Designing a minibinder against a lipocalin-like domain-containing protein

Target, a lipocalin-like domain-containing protein: MKTFCSILILLFLLNSCQTETKQNYPDFLLGKWQRTNDELGKTTFENWEDNYTGIGFTLKKNDTVFKETLSIISKNDTLHLKVEGVNEQPTLFKFTEQTDSSFVCENPQNEFPTKIEYWLENKQLKAKVSNDEFDVEFVFERME

Starting binder: DELREKYEHYKRFLQMILRILERKYERLKRRMEEEGLEDDEELKERAEFIKDMIDDIREILENDFGDPGGPFDYASLVSADEILRIARKMILSQ

Modelled complex:
Amino acid sequence: MKTFCSILILLFLLNSCQTETKQNYPDFLLGKWQRTNDELGKTTFENWEDNYTGIGFTLKKNDTVFKETLSIISKNDTLHLKVEGVNEQPTLFKFTEQTDSSFVCENPQNEFPTKIEYWLENKQLKAKVSNDEFDVEFVFERME
Amino acid sequence: DELREKYEHYKRFLQMILRILERKYERLKRRMEEEGLEDDEELKERAEFIKDMIDDIREILENDFGDPGGPFDYASLVSADEILRIARKMILSQ
Repeated sequence: MKTFCSILILLFLLNSCQTETKQNYPDFLLGKWQRTNDELGKTTFENWEDNYTGIGFTLKKNDTVFKETLSIISKNDTLHLKVEGVNEQPTLFKFTEQTDSSFVCENPQNEFPTKIEYWLENKQLKAKVSNDEFDVEFVFERME
Repeated sequence: DELREKYEHYKRFLQMILRILERKYERLKRRMEEEGLEDDEELKERAEFIKDMIDDIREILENDFGDPGGPFDYASLVSADEILRIARKMILSQ
């Protein structure tokens, strides 16, 4: 009688260990970042919180002239970069490559960009947005 | 030839961004009219921002990129920085 109860308890323990698969979220992205190559009179920031929600914004003469919400979410067991502006439908870019200090995400249905890359290089956060014809690179320094 | 190729490449990029922004502006204005949101301050500010970017790009295309044999100068370098800034903002949805 007791032997069957022990087996059932063990099965419950195994099922508990099979709960959520922990996604490999990009820890290198976290923090507050300032773009190094802004146009004169403008300052662009990208701030990533511990829950992998980010805010990109640009200041001009102390006024916010641009703001976007970013997040890294899991959908169908795959990470996505979610990009949304005020009162617009979000755009999802599916992760296609990842290392401890980089990722690539893609949306081939978008006109521009269709590909977004983030990587850490020499203490700088770099991002590249591209399609088949064009690419643009951003360089950020860590603030804190 | 290499310099001219870079010049035409940036021009084509700006033309693509302009087309995308014009479509975004038209969609936003149409939504505001259809949903009765012409007085929504956030949407008005976004529409104005998109319109200002459209106007800036049109000015760059007319003044700095109008003649392939024209001077490659500081304004072209500013245009490259504007391309980078514009592309950052275009990460927001199409």

All structures and binding outcomes here are computed predictions, and none comes from an experiment.

Q: In round 1, is predicted binding preserved, improved or reduced following L84V/S93G?

A: Preserved, so the starting design remains the parent, the design each round builds on and is compared with. In binder helix 3, L84 rests against target V136, and valine adds target R35 and F138. Glycine in the end loop gives up S93's faint contact with target E88. Binder D81 gains a salt bridge to target R35 while binder R88 loses its hydrogen bond to target Y118, so the changes may cancel.

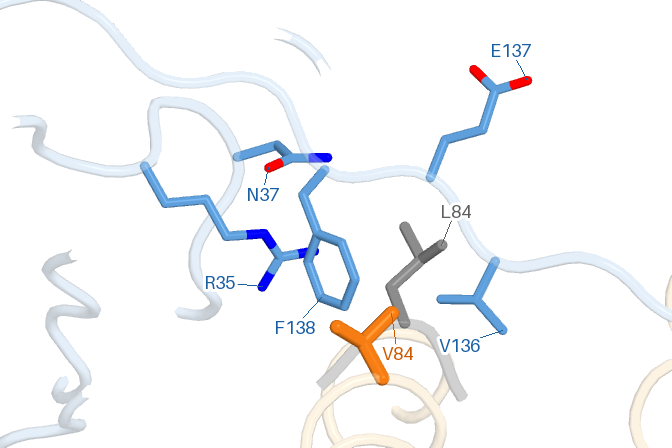
L84V, old side chain gray and new orange, with target R35, V136 and F138 in blue. In every panel, a dashed line is a polar contact in that particular model; the discussion ignores those that don't recur across predictions.

Q: In round 2, does R88F/S93K do anything to predicted binding at all?

A: Not really, it's neutral, and the parent stays. R88 in helix 3 forms salt bridges with target E46 and E68. Phenylalanine trades these for nonpolar contact with target V129, V136 and F138, while K93 reaches target F66 and E68. The binder shifts, and hydrophobic contact may make up for the lost charge pairs.

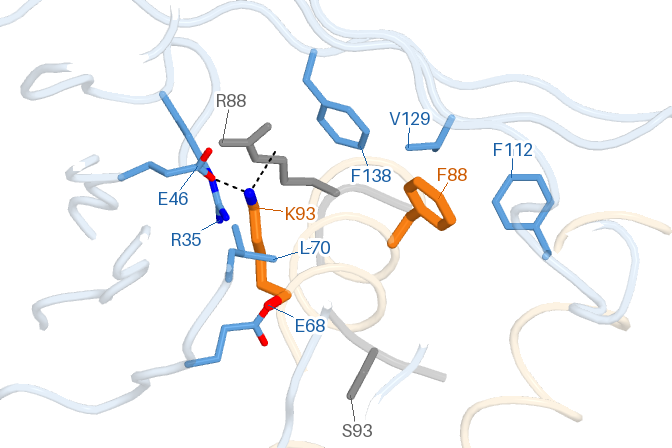
R88F/S93K near target E46, E68, V129 and F138, with the old binder overlaid on the new pose.

Q: Could you tell me whether F13Y/L43I, in round 3, tends to improve or spoil predicted binding?

A: It tends to spoil it, and is dropped. F13 in helix 1 lies against target F112, F134 and V136, while L43 in helix 2 only grazes target N87. The variant cannot be placed reliably. Tyrosine's hydroxyl may suit that greasy patch poorly, though neither substitution is tested alone.

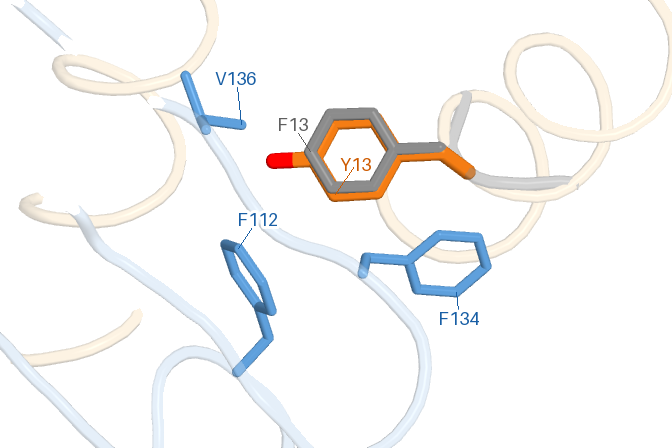
F13Y beside target F112, F134 and V136.

Q: In round 4, is predicted binding preserved, improved or reduced following R85E/A87E?

A: Preserved, and the parent is unchanged. In helix 3, R85 pairs with target E39 but sits near the like-charged target K42. Glutamate loses the bridge and only brushes K42, perhaps giving up an attraction and a repulsion together. E87 keeps alanine's contact with target V136 and adds target F112.

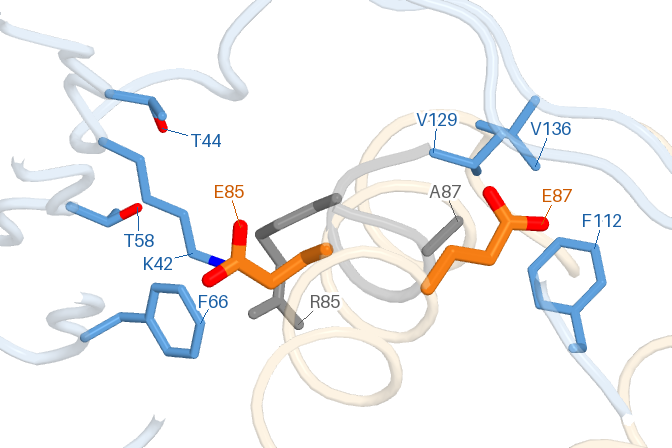
R85E/A87E with target K42, F112 and V136.

Q: In round 5, does I20T/A87E do anything to predicted binding at all?

A: Yes, it weakens it greatly, and the pair is discarded. In the parent, I20 of helix 1 leans on target E111 and A87 on target V136, but the variant has no dependable placement. Since A87E was tolerated in round 4, suspicion falls on I20T. Threonine is smaller, more polar and less suited to a helix.

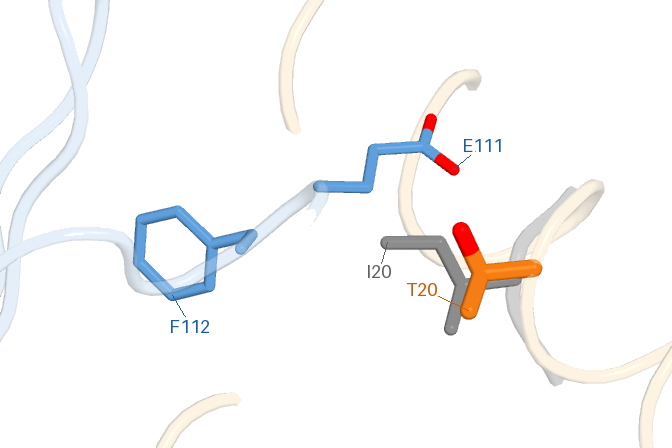
I20T near target E111 and F112, with the variant overlaid on the parent's pose.

Q: Would you say F49M/I91A, in round 6, tends to improve or spoil predicted binding?

A: It seems to do neither, so the parent stands. Methionine in helix 2 loses F49's contact with target F66. In helix 3, alanine loses I91's contact with target V129 and only skims target E68 and V83. Neither original contact appears essential in this design.

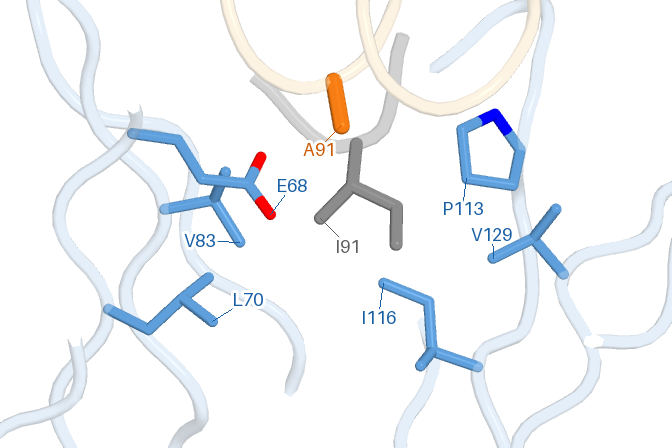
I91A with target E68, V83 and V129.

Q: In round 7, is predicted binding preserved, improved or reduced following F13L/L84I?

A: Reduced, and the variant is set aside without a trustworthy pose. Both parent residues touch target V136, and F13 also meets target F112 and F134. Position 84 accepted valine, a close relative of isoleucine, so losing the aromatic ring at 13 is the likelier cause.

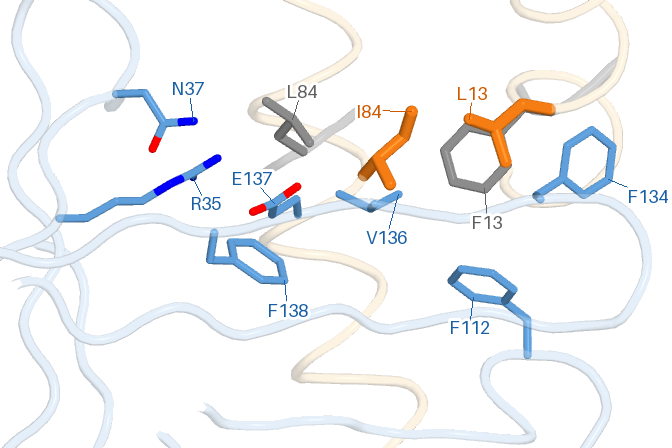
F13L/L84I near target F112, F134, V136 and F138, with the variant overlaid on the parent's pose.

Q: In round 8, does F13W/Q94S do anything to predicted binding at all?

A: Yes, it weakens it, so the parent stays. Tryptophan puts a larger ring where F13 meets target F112, F134 and V136, and serine shortens Q94, the terminal residue that touches target N110. The new contacts are uncertain. Aromatic character alone may not be enough at 13, although Q94S could contribute.

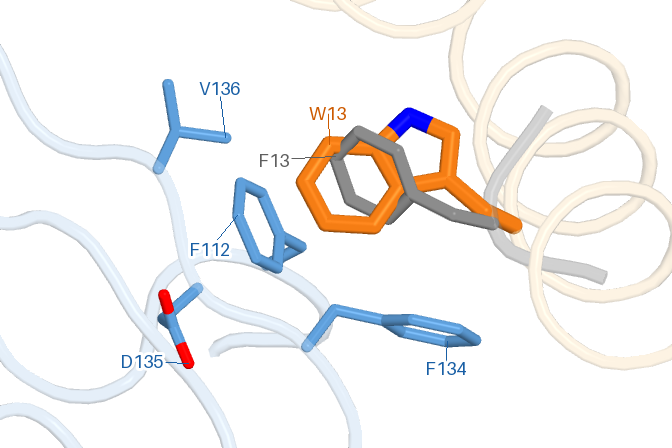
F13W beside target F112, F134 and V136.

Q: Could you tell me whether F13A/R46Q, in round 9, tends to improve or spoil predicted binding?

A: It tends to spoil it, and is not kept. Alanine removes the ring from the target's F112/F134 patch, and glutamine removes the charge with which R46, in helix 2, pairs with target E88. No convincing pose emerges. Either loss could matter, but the repeated setbacks at 13 suggest a close fit for phenylalanine.

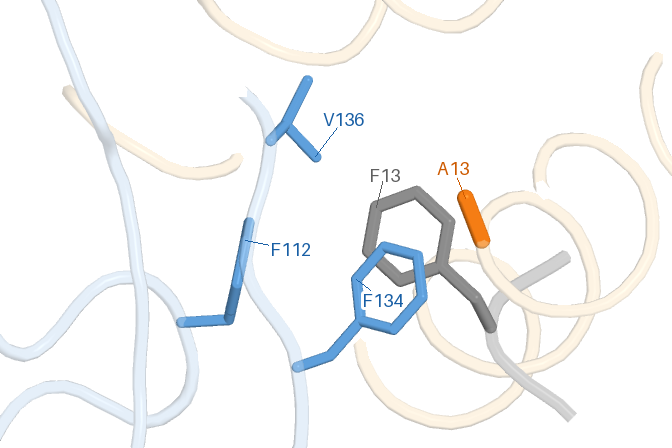
F13A with target F112, F134 and V136.

Q: In round 10, is predicted binding preserved, improved or reduced following R85K/I91F?

A: Preserved, with no change of parent. K85 loses arginine's bridge to target E39 and remains near target K42. F91 extends isoleucine's contact with target V129 to target V83 and I116. The added nonpolar contact may offset the lost bridge and the loss of binder R88's hydrogen bond to target Y118.

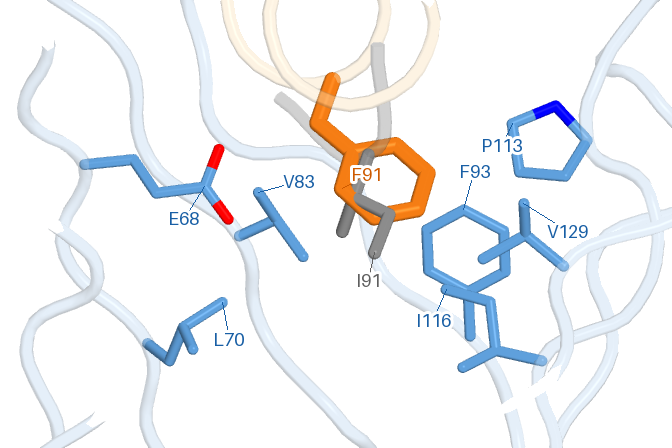
I91F among target V83, I116 and V129.

Q: In round 11, does E42V/L92H do anything to predicted binding at all?

A: Yes, it weakens it, and the pair is dropped. Binder E42 in helix 2 hardly reaches target N87, whereas L92 in helix 3 nestles against target F66, E68 and G85. The variant's position is unresolved. A polar histidine may replace leucine poorly there, though valine could also unsettle helix 2.

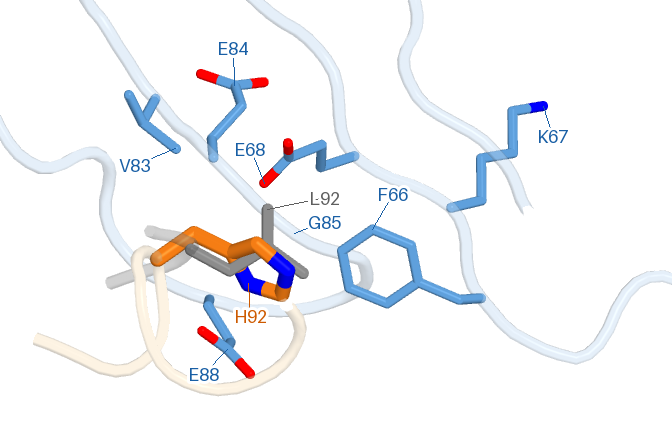
L92H near target F66, E68 and G85.

Q: Would you say M16R/I91A, in round 12, tends to improve or spoil predicted binding?

A: It tends to spoil it badly, and the parent is retained. M16 in helix 1 shares target F112 and F134 with binder F13, and I91 touches target V129. No reliable complex is modelled. I91A was tolerated in round 6, which points toward M16R and the likely cost of burying a charge against aromatic rings.

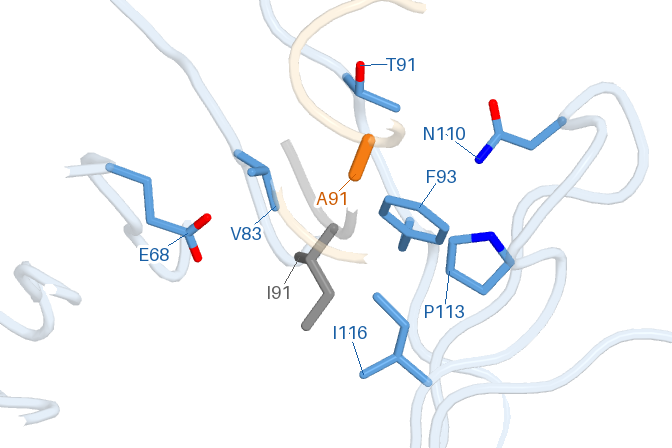
I91A with target E68, V83, P113 and I116.

Q: In round 13, is predicted binding preserved, improved or reduced following S93L/Q94N?

A: Improved, and this variant becomes the parent. In the end loop, L93 settles against target V86, where serine had only grazed target E88. Residue 94 leaves target N110 for target T91 and makes a backbone hydrogen bond with target N87. The binder shifts, gaining a salt bridge from its R31 to target E88, while its F49 leaves target F66. Better anchoring to the target loop around N87 may explain the gain, but the two substitutions cannot be separated.

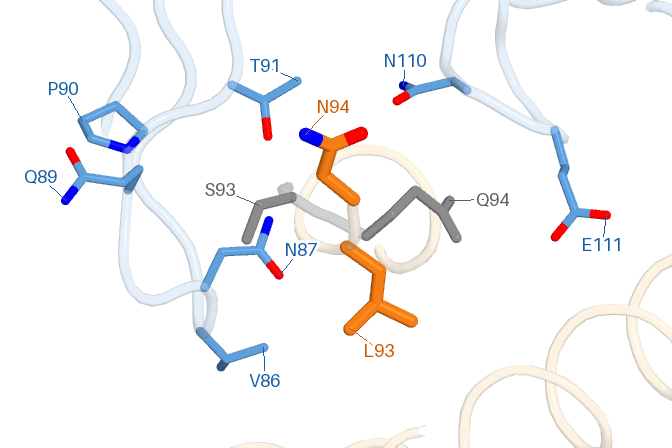
S93L/Q94N with target V86, N87, T91 and N110.

Q: In round 14, does I86S/M90P do anything to predicted binding at all?

A: Yes, it weakens it, so the round 13 parent stays. In helix 3, serine touches target E39 where I86 had no lasting contact, but proline loses M90's contact with target F112. The pose moves, and binder R46 loses a hydrogen bond to target N87. Proline lacks the backbone NH a helix needs and may distort this one.

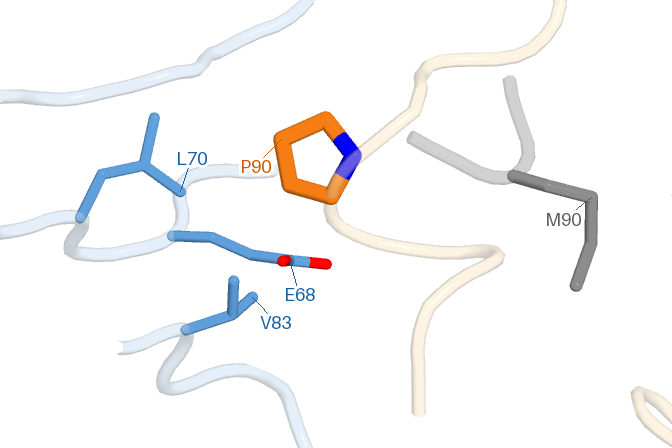
M90P near target E68, L70 and V83, with the old binder overlaid on the new pose.

Q: Could you tell me whether D81N/L84W, in round 15, tends to improve or spoil predicted binding?

A: It tends to spoil it, and is discarded. In helix 3, asparagine loses D81's salt bridge to target R35, though it also removes a negative charge near target D38 and E39. Tryptophan keeps L84's contact with target F138 but exchanges target R35 and V136 for target N37. The lost bridge or an awkwardly bulky ring could be responsible.

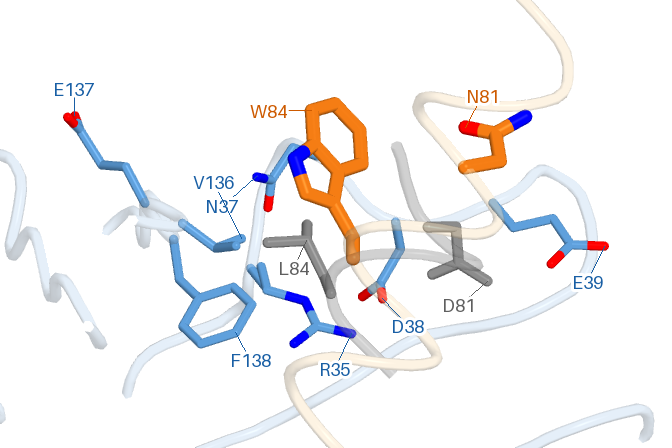
D81N/L84W with target R35, N37, E39, V136 and F138.

Q: In round 16, is predicted binding preserved, improved or reduced following R12I/F13W?

A: Sharply reduced, and the parent stands. Both helix 1 residues lie against target F134, with F13 also meeting target F112 and V136. The variant cannot be positioned with any certainty. F13W again accompanies a decline, and replacing arginine's long side chain with a branched one may disturb the same patch further.

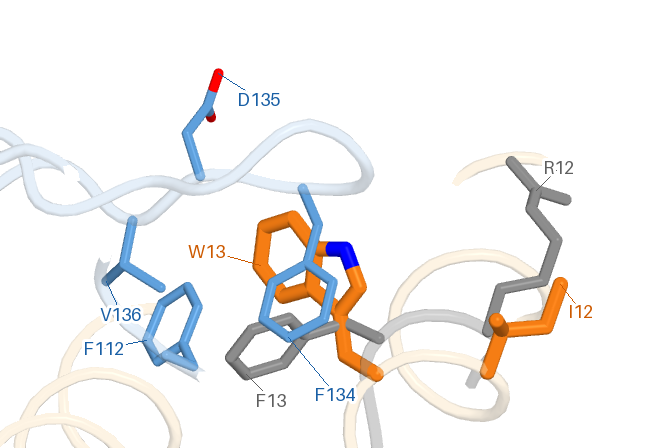
R12I/F13W beside target F112, F134 and V136.

Q: In round 17, does I91M/N94I do anything to predicted binding at all?

A: Yes, it weakens it, and neither substitution is kept. In this parent, I91 sits among target V83, P113 and V129, whereas methionine only brushes target F138. Residue 94 leaves target N87 and T91 for target P113 and V129. The binder shifts and its R31 loses the bridge to target E88, apparently undoing much of the round 13 arrangement.

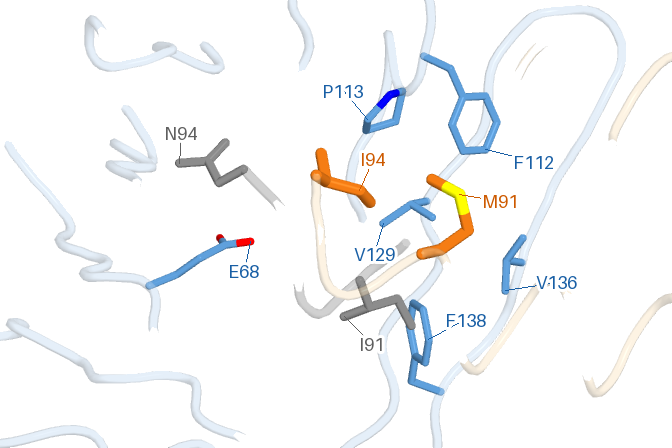
I91M/N94I near target P113, V129 and F138, with the old binder overlaid on the new pose.

Q: Would you say R88N/I91S, in round 18, tends to improve or spoil predicted binding?

A: It tends to spoil it severely, so the parent is unchanged. Asparagine keeps contact with target F138 but loses R88's bridges to target E46 and E68. Serine withdraws from target V83 and V129 and only skims target F112 and P113. Both positions accepted phenylalanine in the starting design, so the trouble may be that short polar residues supply neither charge pairs nor much nonpolar surface.

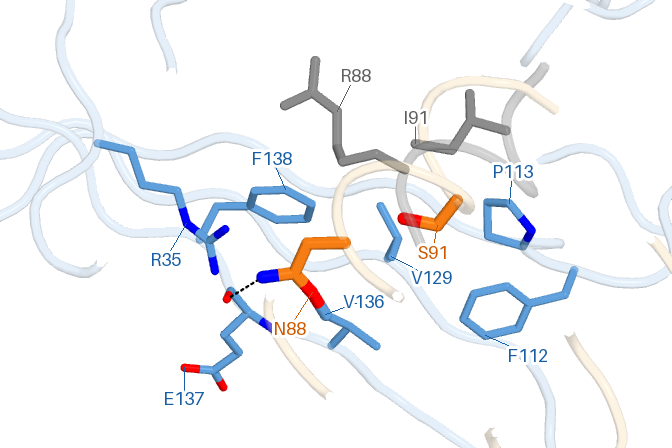
R88N/I91S with target F112, P113, V129 and F138.

Q: In round 19, is predicted binding preserved, improved or reduced following H9K/L84K?

A: Greatly improved, and the variant becomes the parent. In helix 1, K9 touches target F134 just as histidine did. K84 leaves target R35 but keeps leucine's contacts with target V136 and F138, and hydrogen bonds to both the side chain and backbone of target N37. Binder N94 also gains a hydrogen bond to target T91. Lysine's nonpolar stem and polar tip seem well matched to the site at 84, though H9K may share the credit.

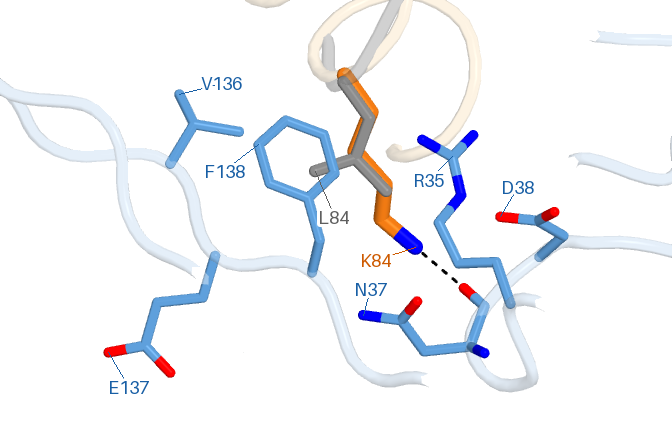
L84K with target N37, V136 and F138.

The best design carries H9K/L84K/S93L/Q94N. It is predicted to bind far better than the start, and its interface is modelled with confidence.

Final binder: DELREKYEKYKRFLQMILRILERKYERLKRRMEEEGLEDDEELKERAEFIKDMIDDIREILENDFGDPGGPFDYASLVSADEIKRIARKMILLN

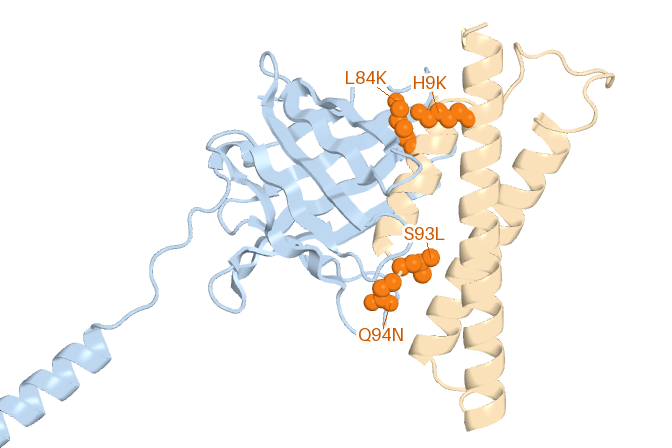
The whole final complex, target pale blue and binder pale orange, with side chains that differ from the start as orange spheres.

What this target wants, according to the predictions, begins with nonpolar cover for its F112, F134 and V136. They favor phenylalanine at binder position 13 and methionine at 16, with isoleucine at 20 against target E111. Salt bridges border this region and the neighboring loop, from binder R23 and K24 to target E111 and from binder R31 to target E88.

In helix 3, the predictions favor lysine at 84, reaching across target V136 and F138 to N37, and leucine at 92 against target F66 and G85. Arginine at 88 pairs with target E46 and E68, although phenylalanine was tolerated. Isoleucine at 91 fits among target V83, P113, I116 and V129, while the starting design also accepted alanine or phenylalanine there. Position 85 appears forgiving. At the tail they favor L93 with N94, which hydrogen bonds to the target's N87, Q89 and T91, though L93 shows no steady target contact in the final model.

The predictions argue against replacing binder F13, putting arginine at 16, threonine at 20, proline at 90 or histidine at 92, and placing short polar residues at both 88 and 91. Every round changed two positions, so each single-position preference remains an inference.